# A minibinder against an exported protein-related target

The binder covers a mixed surface on its target, a protein annotated as "Exported protein-related". A largely hydrophobic helix face lies beside a tryptophan-bearing loop and a serine-rich loop, with arginines and lysines nearby.

Target sequence: MISAKPVKISSNLIRFFSTNKEKILIVFHSRSGNTKKIAQEIQNKFKKEFETDLEEIKTEKRYSKLGIIFAAGKDAMTKKLTNIAPPQKDVSQYSTVVVGTPIWAWTITPAVRTYLESQKKKFKKTAFFCTFGSSGDQGTFQEMKKILNLDPISTLPITRKELRNKSYEQKMEKFIEKIKLNLEKK

Starting binder, a helical minibinder of 94 residues: SEIEEIEELVERIAARESEPAYEFLREIVQEIDENPDVDYQALFRRAKAFAREHGLSSSFIVAMAILLTLREDPDEFDEEEFEEFERYARSALQ

The two are predicted to dock like this:
Amino acid sequence: MISAKPVKISSNLIRFFSTNKEKILIVFHSRSGNTKKIAQEIQNKFKKEFETDLEEIKTEKRYSKLGIIFAAGKDAMTKKLTNIAPPQKDVSQYSTVVVGTPIWAWTITPAVRTYLESQKKKFKKTAFFCTFGSSGDQGTFQEMKKILNLDPISTLPITRKELRNKSYEQKMEKFIEKIKLNLEKK
Amino acid sequence: SEIEEIEELVERIAARESEPAYEFLREIVQEIDENPDVDYQALFRRAKAFAREHGLSSSFIVAMAILLTLREDPDEFDEEEFEEFERYARSALQ
């Protein structure tokens, strides 16, 4: 007479029904587009479940990799700040800010340093990613942690070789899942 | 190749500094050639320490930084950036 099949509710439907209140900002600096590509992929993974905004850190002048390399070679501090455009997104509106940087001369870019120093008091939770040649990722993440005085939920180091051969997907999935799990617990 | 030209200029800068500086450079290049997973940041720290111990010029340290960054990720640099590196190395040899 009646053949109603019980509706099976998947974990994805439960998350959708819960209406996530958490907002995620993904902020990055990029010159060649590699870090921008990764930032956009991260945004696409989060925006299915969370309100997610993307902001590129803009500099007033063309950014020079040679200037960073010269500073490293001359023992000048690569901790220089630079002029950046005023941030368009208010960091204080986000529960989690994901920060991405390319690595040149084995450190963060001056643009990322300037952003972090100016916005650090507004950060609640954070995570880091980078694009780099082959080394300097761990020291860069420790530097970012020190500037913010915050432990990142997760870190995602992606070499440019991994970008070219697309072998970073499993690392990215783990990075995304650690952030999602953290947001669900609080 | 553009990297080979810059490496030759860096070799000349090292040889001008001293025989030990040239030998140090050759050892570094050999480590890179033999070890695909070499830690370039650690190599640069070693180059800075060597230069301080031997009183070498800042031109040597900058030349090492150029070489190591080029060998670490040559595809990250465009022709304009290669030309800037070459100009620096040539001016340092004057």

All structures and changes in binding described here are computational predictions, unconfirmed by measurement. Each candidate makes two substitutions in the parent sequence, the best design so far, so neither can be credited alone.

## The tryptophan loop and its basic neighbors

Tyr40Gln/Glu76Trp yields a binder predicted to grip the target less firmly than the parent sequence. Tyr40, in the binder's third helix, rests against target Trp106, which glutamine only grazes. At loop position 76, tryptophan reaches target Leu66 and Ile69 but gives up glutamate's salt bridges to Lys65 and Arg160 and its hydrogen bond to Trp104. The added hydrophobic contact apparently does not repay these losses.

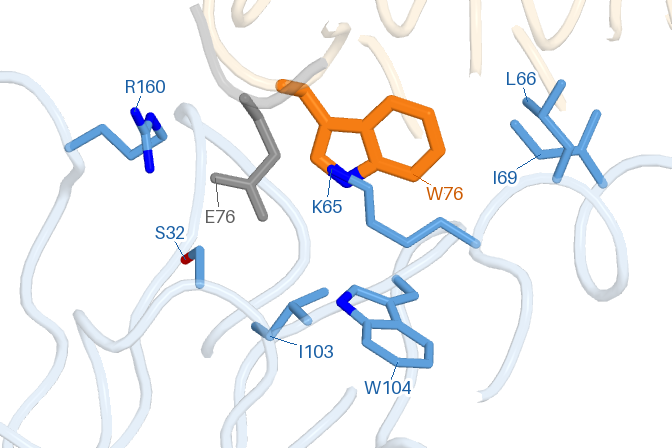
Glu76Trp near target Lys65, Leu66, Ile69, Trp104 and Arg160, with the old side chain gray, the new one orange and the target blue. Throughout, dashed lines are the polar contacts of just the one model drawn; a bond that most other predictions lack is treated as absent in the text.

For Phe44Tyr/Glu81Asp, the computed outcome is positive for binding. Tyrosine, in the third helix, keeps phenylalanine's contact with target Trp106, and its hydroxyl allows a hydrogen bond to the backbone of target Gly73. In the fifth helix, the shorter Asp81 retains salt bridges to target Arg31 and Lys65 and adds Arg62. Both substitutions enter the parent sequence.

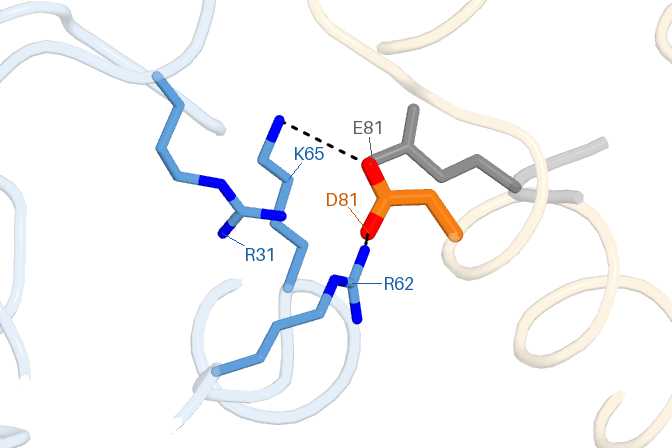
Glu81Asp beside target Arg31, Arg62 and Lys65.

## The hydrophobic helix face

With Phe77Thr/Tyr88Asp, predicted binding shrinks sharply. In the parent sequence, loop residue Phe77 lies against target Lys65, while Tyr88, in the fifth helix, covers target Leu66 and Phe70. The candidate has no reliable pose, but replacing both rings with small polar groups plausibly uncovers this greasy surface.

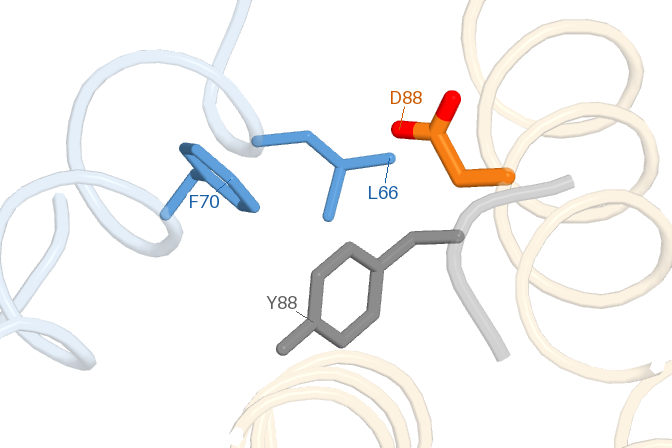
Tyr88Asp beside target Leu66 and Phe70.

Introducing Ile66Glu/Phe77Glu greatly decreases the modelled affinity. Ile66, in the binder's fourth helix, normally touches target Leu66. Glutamate at 77 might seem a natural partner for target Lys65, yet no dependable complex emerges. Charges may be poor replacements for these nonpolar contacts.

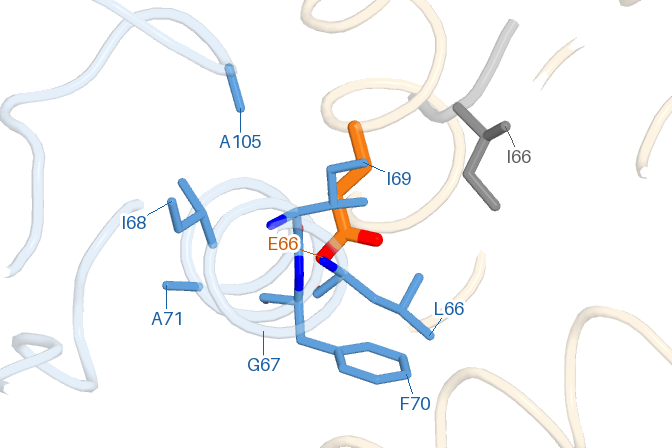
Ile66Glu, laid onto the parent's pose, near target Leu66, Ile69 and Phe70.

Ala65Val/Ile66Lys is predicted to bind far worse than the parent sequence. Binder Ala65, also in the fourth helix, just brushes target Ile69 and Trp106. The candidate cannot be placed with confidence. Since candidates with either charge at 66 fare badly, that position probably prefers a hydrophobic residue, though valine may also contribute.

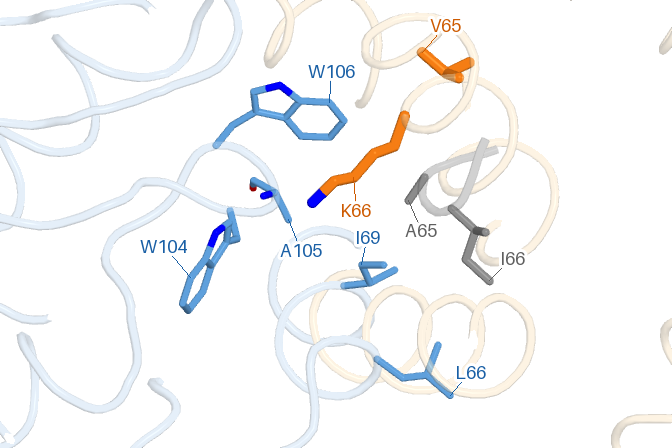
Ala65Val/Ile66Lys, laid onto the parent's pose, near target Leu66, Ile69 and Trp106.

## The binder's acidic stretch

Asp75Tyr/Glu76Asp yields a binder expected to grip about as firmly as the parent sequence. Tyr75 leans on target Arg164, which aspartate scarcely reaches. Asp76 loses hydrogen bonds to target Ser32 and Trp104, but keeps the Arg160 salt bridge and adds one to Lys65. Gains and losses seem to cancel, and the parent sequence stays.

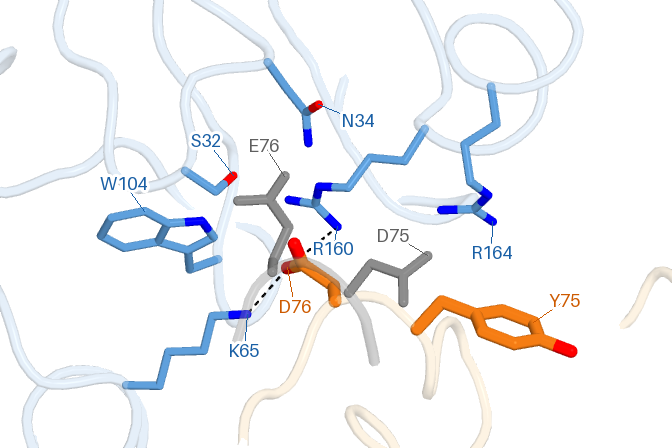
Asp75Tyr/Glu76Asp near target Ser32, Lys65, Trp104, Arg160 and Arg164.

The computed outcome of Tyr44Leu/Asp81Thr is strongly negative, with no trustworthy pose. Leucine cannot make tyrosine's hydrogen bond to the target backbone, and neutral threonine cannot replace aspartate's salt bridges to target Arg31, Arg62 and Lys65. Either loss could matter.

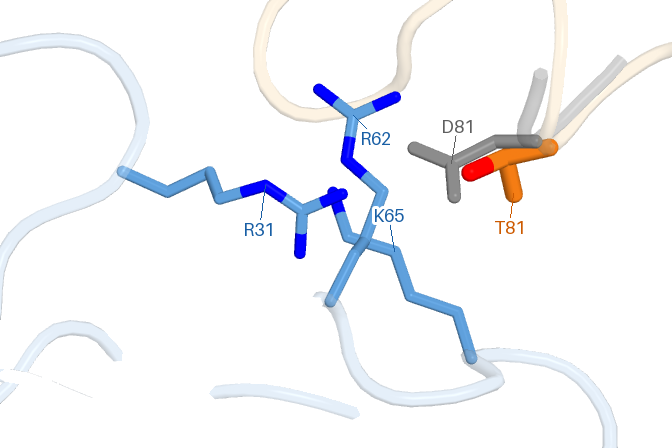
Asp81Thr beside target Arg31, Arg62 and Lys65.

For Ala65Asp/Glu76Lys, the predicted strength of binding falls steeply. No credible complex is available to inspect, but aspartate would put a charge beside target Ile69 and Trp106. Lysine would face target Arg160, probably turning glutamate's attraction into repulsion.

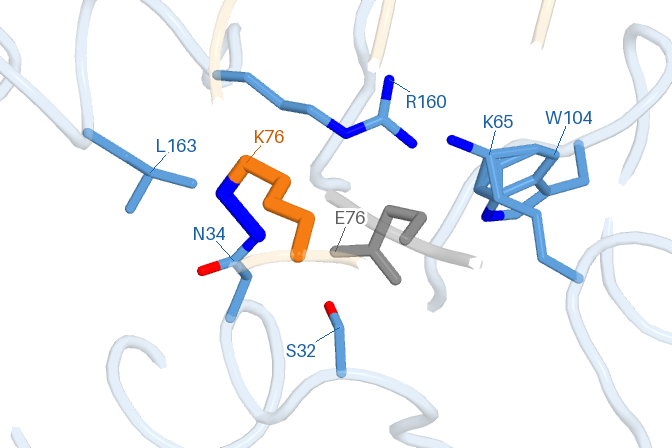
Glu76Lys near target Ser32, Lys65, Trp104 and Arg160.

## Around target Trp106

Introducing Tyr40His/Thr69Asn increases the predicted affinity. His40 trades tyrosine's contact with target Trp106 for a hydrogen bond to Ser134. In the fourth helix, Asn69 stays against Trp106 and hydrogen-bonds to the backbone of target Ala105, which threonine merely touches. Binder Val38 and Tyr44 also gain hydrogen bonds, to target Ser134 and Ala72 respectively. The exposed polar groups of these loops seem to reward such partners, and both substitutions are carried forward.

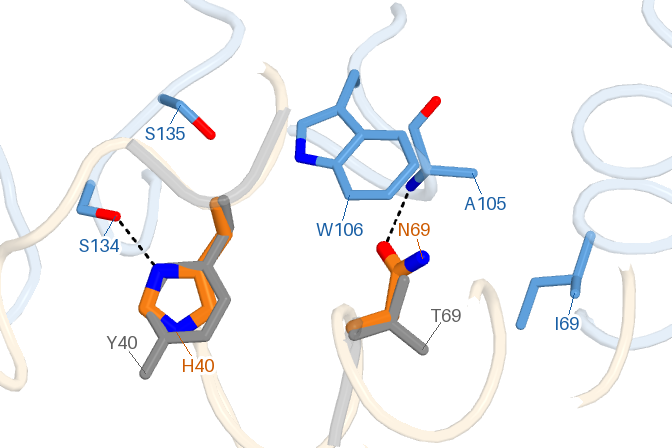
Tyr40His/Thr69Asn near target Ala105, Trp106, Ser134 and Ser135.

Ala65Met/Asp75His is computed to bind worse than the parent sequence. Methionine fills far more space than alanine, contacting target Ile69, Ala72, Ala105 and Trp106, while position 75 remains only loosely engaged. Binder Tyr44, however, loses its hydrogen bonds to the backbone of target Ala72 and Gly73. The added bulk may displace a more useful interaction.

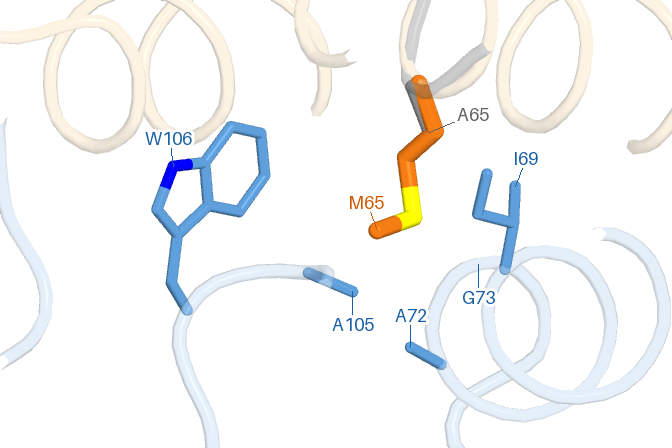
Ala65Met among target Ile69, Ala72, Gly73, Ala105 and Trp106.

## The basic patch at Arg160

Asp75Glu/Phe85Ala yields a binder predicted to grip the target more firmly. Asp75 barely reaches target Arg160, whereas glutamate, longer by one methylene, forms salt bridges with Arg160 and Arg164. In the fifth helix, Ala85 gives up most of phenylalanine's contact with target Leu66 and Ile69, although binder Asp81 now touches Leu66. The improved charge pairing may outweigh the lost ring. Both substitutions join the parent sequence.

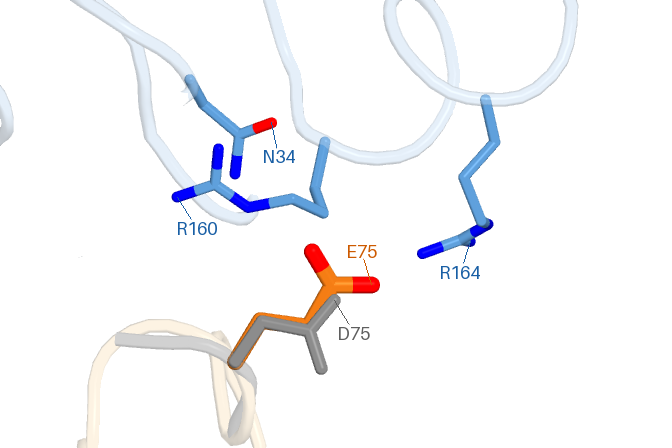
Asp75Glu near target Asn34, Arg160 and Arg164.

For Tyr44Ala/Glu76Tyr, the modelled result is strongly negative. Ala44 still touches target Trp106 but cannot hydrogen-bond to the Ala72 backbone. Tyr76 keeps a hydrogen bond to target Trp104, yet loses the bond to Ser32 and the Arg160 salt bridge. Binder Val38 and His40 also release target Ser134, suggesting that the disturbance spreads.

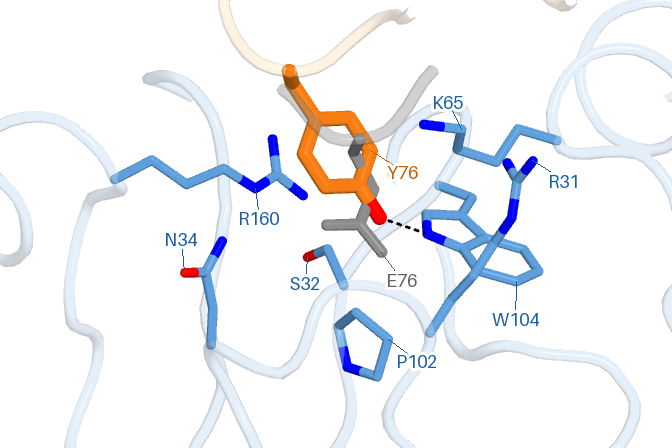
Glu76Tyr near target Ser32, Lys65, Trp104 and Arg160.

With Ile61Tyr/Glu75His, expected binding drops sharply and the pose becomes uncertain. Ile61, in the fourth helix, sits against target Gly73, where a larger ring may not fit. Histidine also lacks the negative charge that pairs Glu75 with target Arg160 and Arg164.

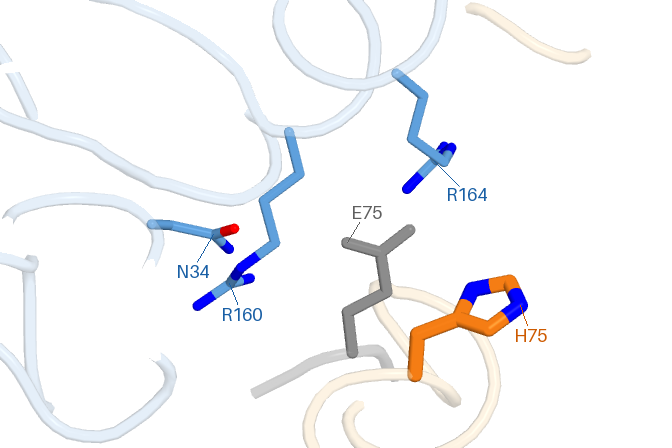
Glu75His near target Asn34, Arg160 and Arg164.

## The serine-rich loop

Introducing Val38Asn/His40Leu decreases the predicted affinity. Leucine's side chain cannot replace histidine's hydrogen bond to target Ser134 and only skims Trp106 and Ser135. Loop residue 38 loses its backbone hydrogen bond to Ser134 too. Any side chain could in principle support that bond, so its loss suggests a local shift.

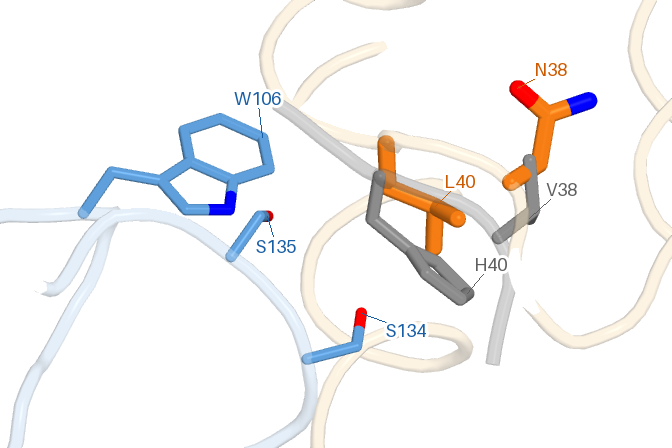
Val38Asn/His40Leu near target Trp106, Ser134 and Ser135.

Tyr44Arg/Ala85Val is predicted to bind far worse than the parent sequence. Valine improves contact with target Leu66, and arginine still lies against Trp106, but the hydrogen bond to the Ala72 backbone disappears. Binder Val38, His40 and Gln41 also lose hydrogen bonds to target Ser134 and Ser135. As with Tyr44Ala, this hints that the ring helps position the neighboring segment.

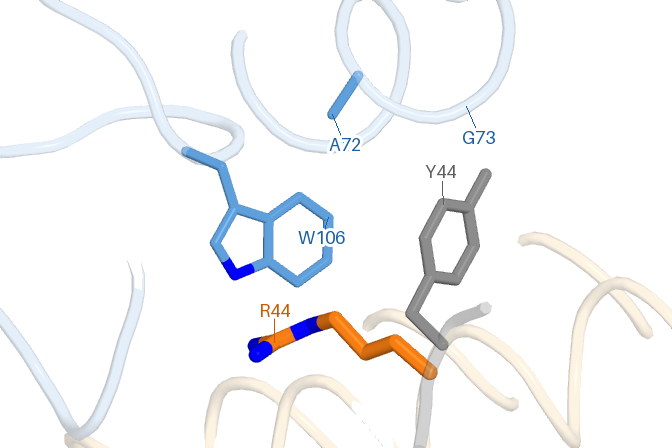
Tyr44Arg beside target Ala72, Gly73 and Trp106.

Leu68Phe/Glu72Gln yields a binder expected to grip much less firmly. Both positions lie in the fourth helix, and phenylalanine contacts target Trp106 as leucine does. Glutamine preserves hydrogen bonds to target Trp106, Ser134 and Ser135, but loses the one to the Ser135 backbone and the close fit against Gly133 and Ser134. A carboxylate may suit this cluster of donors better, though these modest contact changes do not fully explain so large a drop.

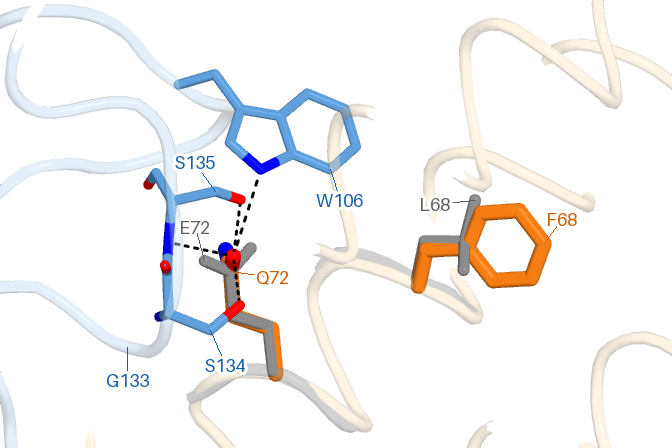
Leu68Phe/Glu72Gln near target Trp106, Gly133, Ser134 and Ser135.

## What the target wants

The best design carries Tyr40His/Phe44Tyr/Thr69Asn/Asp75Glu/Glu81Asp/Phe85Ala. It has a confidently modelled interface and is predicted to bind far better than the starting binder.

Final sequence: SEIEEIEELVERIAARESEPAYEFLREIVQEIDENPDVDHQALYRRAKAFAREHGLSSSFIVAMAILLNLREDPEEFDEEDFEEAERYARSALQ

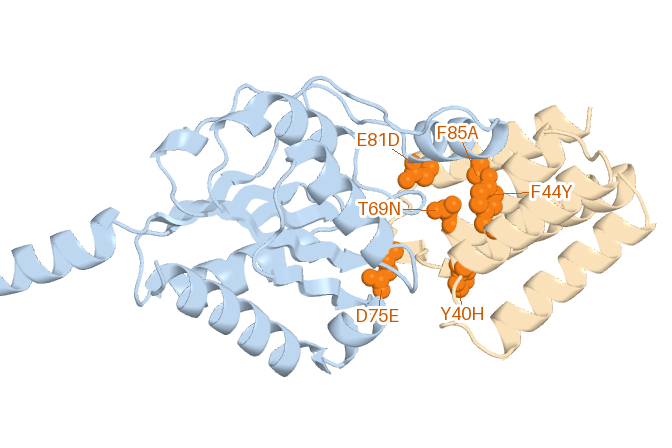
The whole final complex, with the target pale blue, the binder pale orange and side chains that differ from the start as orange spheres.

The predictions favor surrounding target Trp106 with side chains that pack against it while bonding to nearby polar groups: binder Tyr44 to the Ala72 backbone and Asn69 to the Ala105 backbone. Leu68 adds nonpolar contact, while binder His40 and Glu72 hold the serine-rich loop.

They also favor acids facing the target's basic patches: glutamate at binder position 75 for Arg160 and Arg164, glutamate or perhaps aspartate at 76 for Arg160, and aspartate at 81 for Arg31 and Arg62. Along the target helix, they favor keeping binder Ile61, Ile66, Phe77 and Tyr88, with a small residue at 65. A large side chain at 85 appears unnecessary.

Within the limits of paired substitutions, the changes to avoid are charges on the hydrophobic face, loss of the acid at 72, 76 or 81, loss of the ring at 44, and extra bulk that comes at the expense of hydrogen bonds or salt bridges.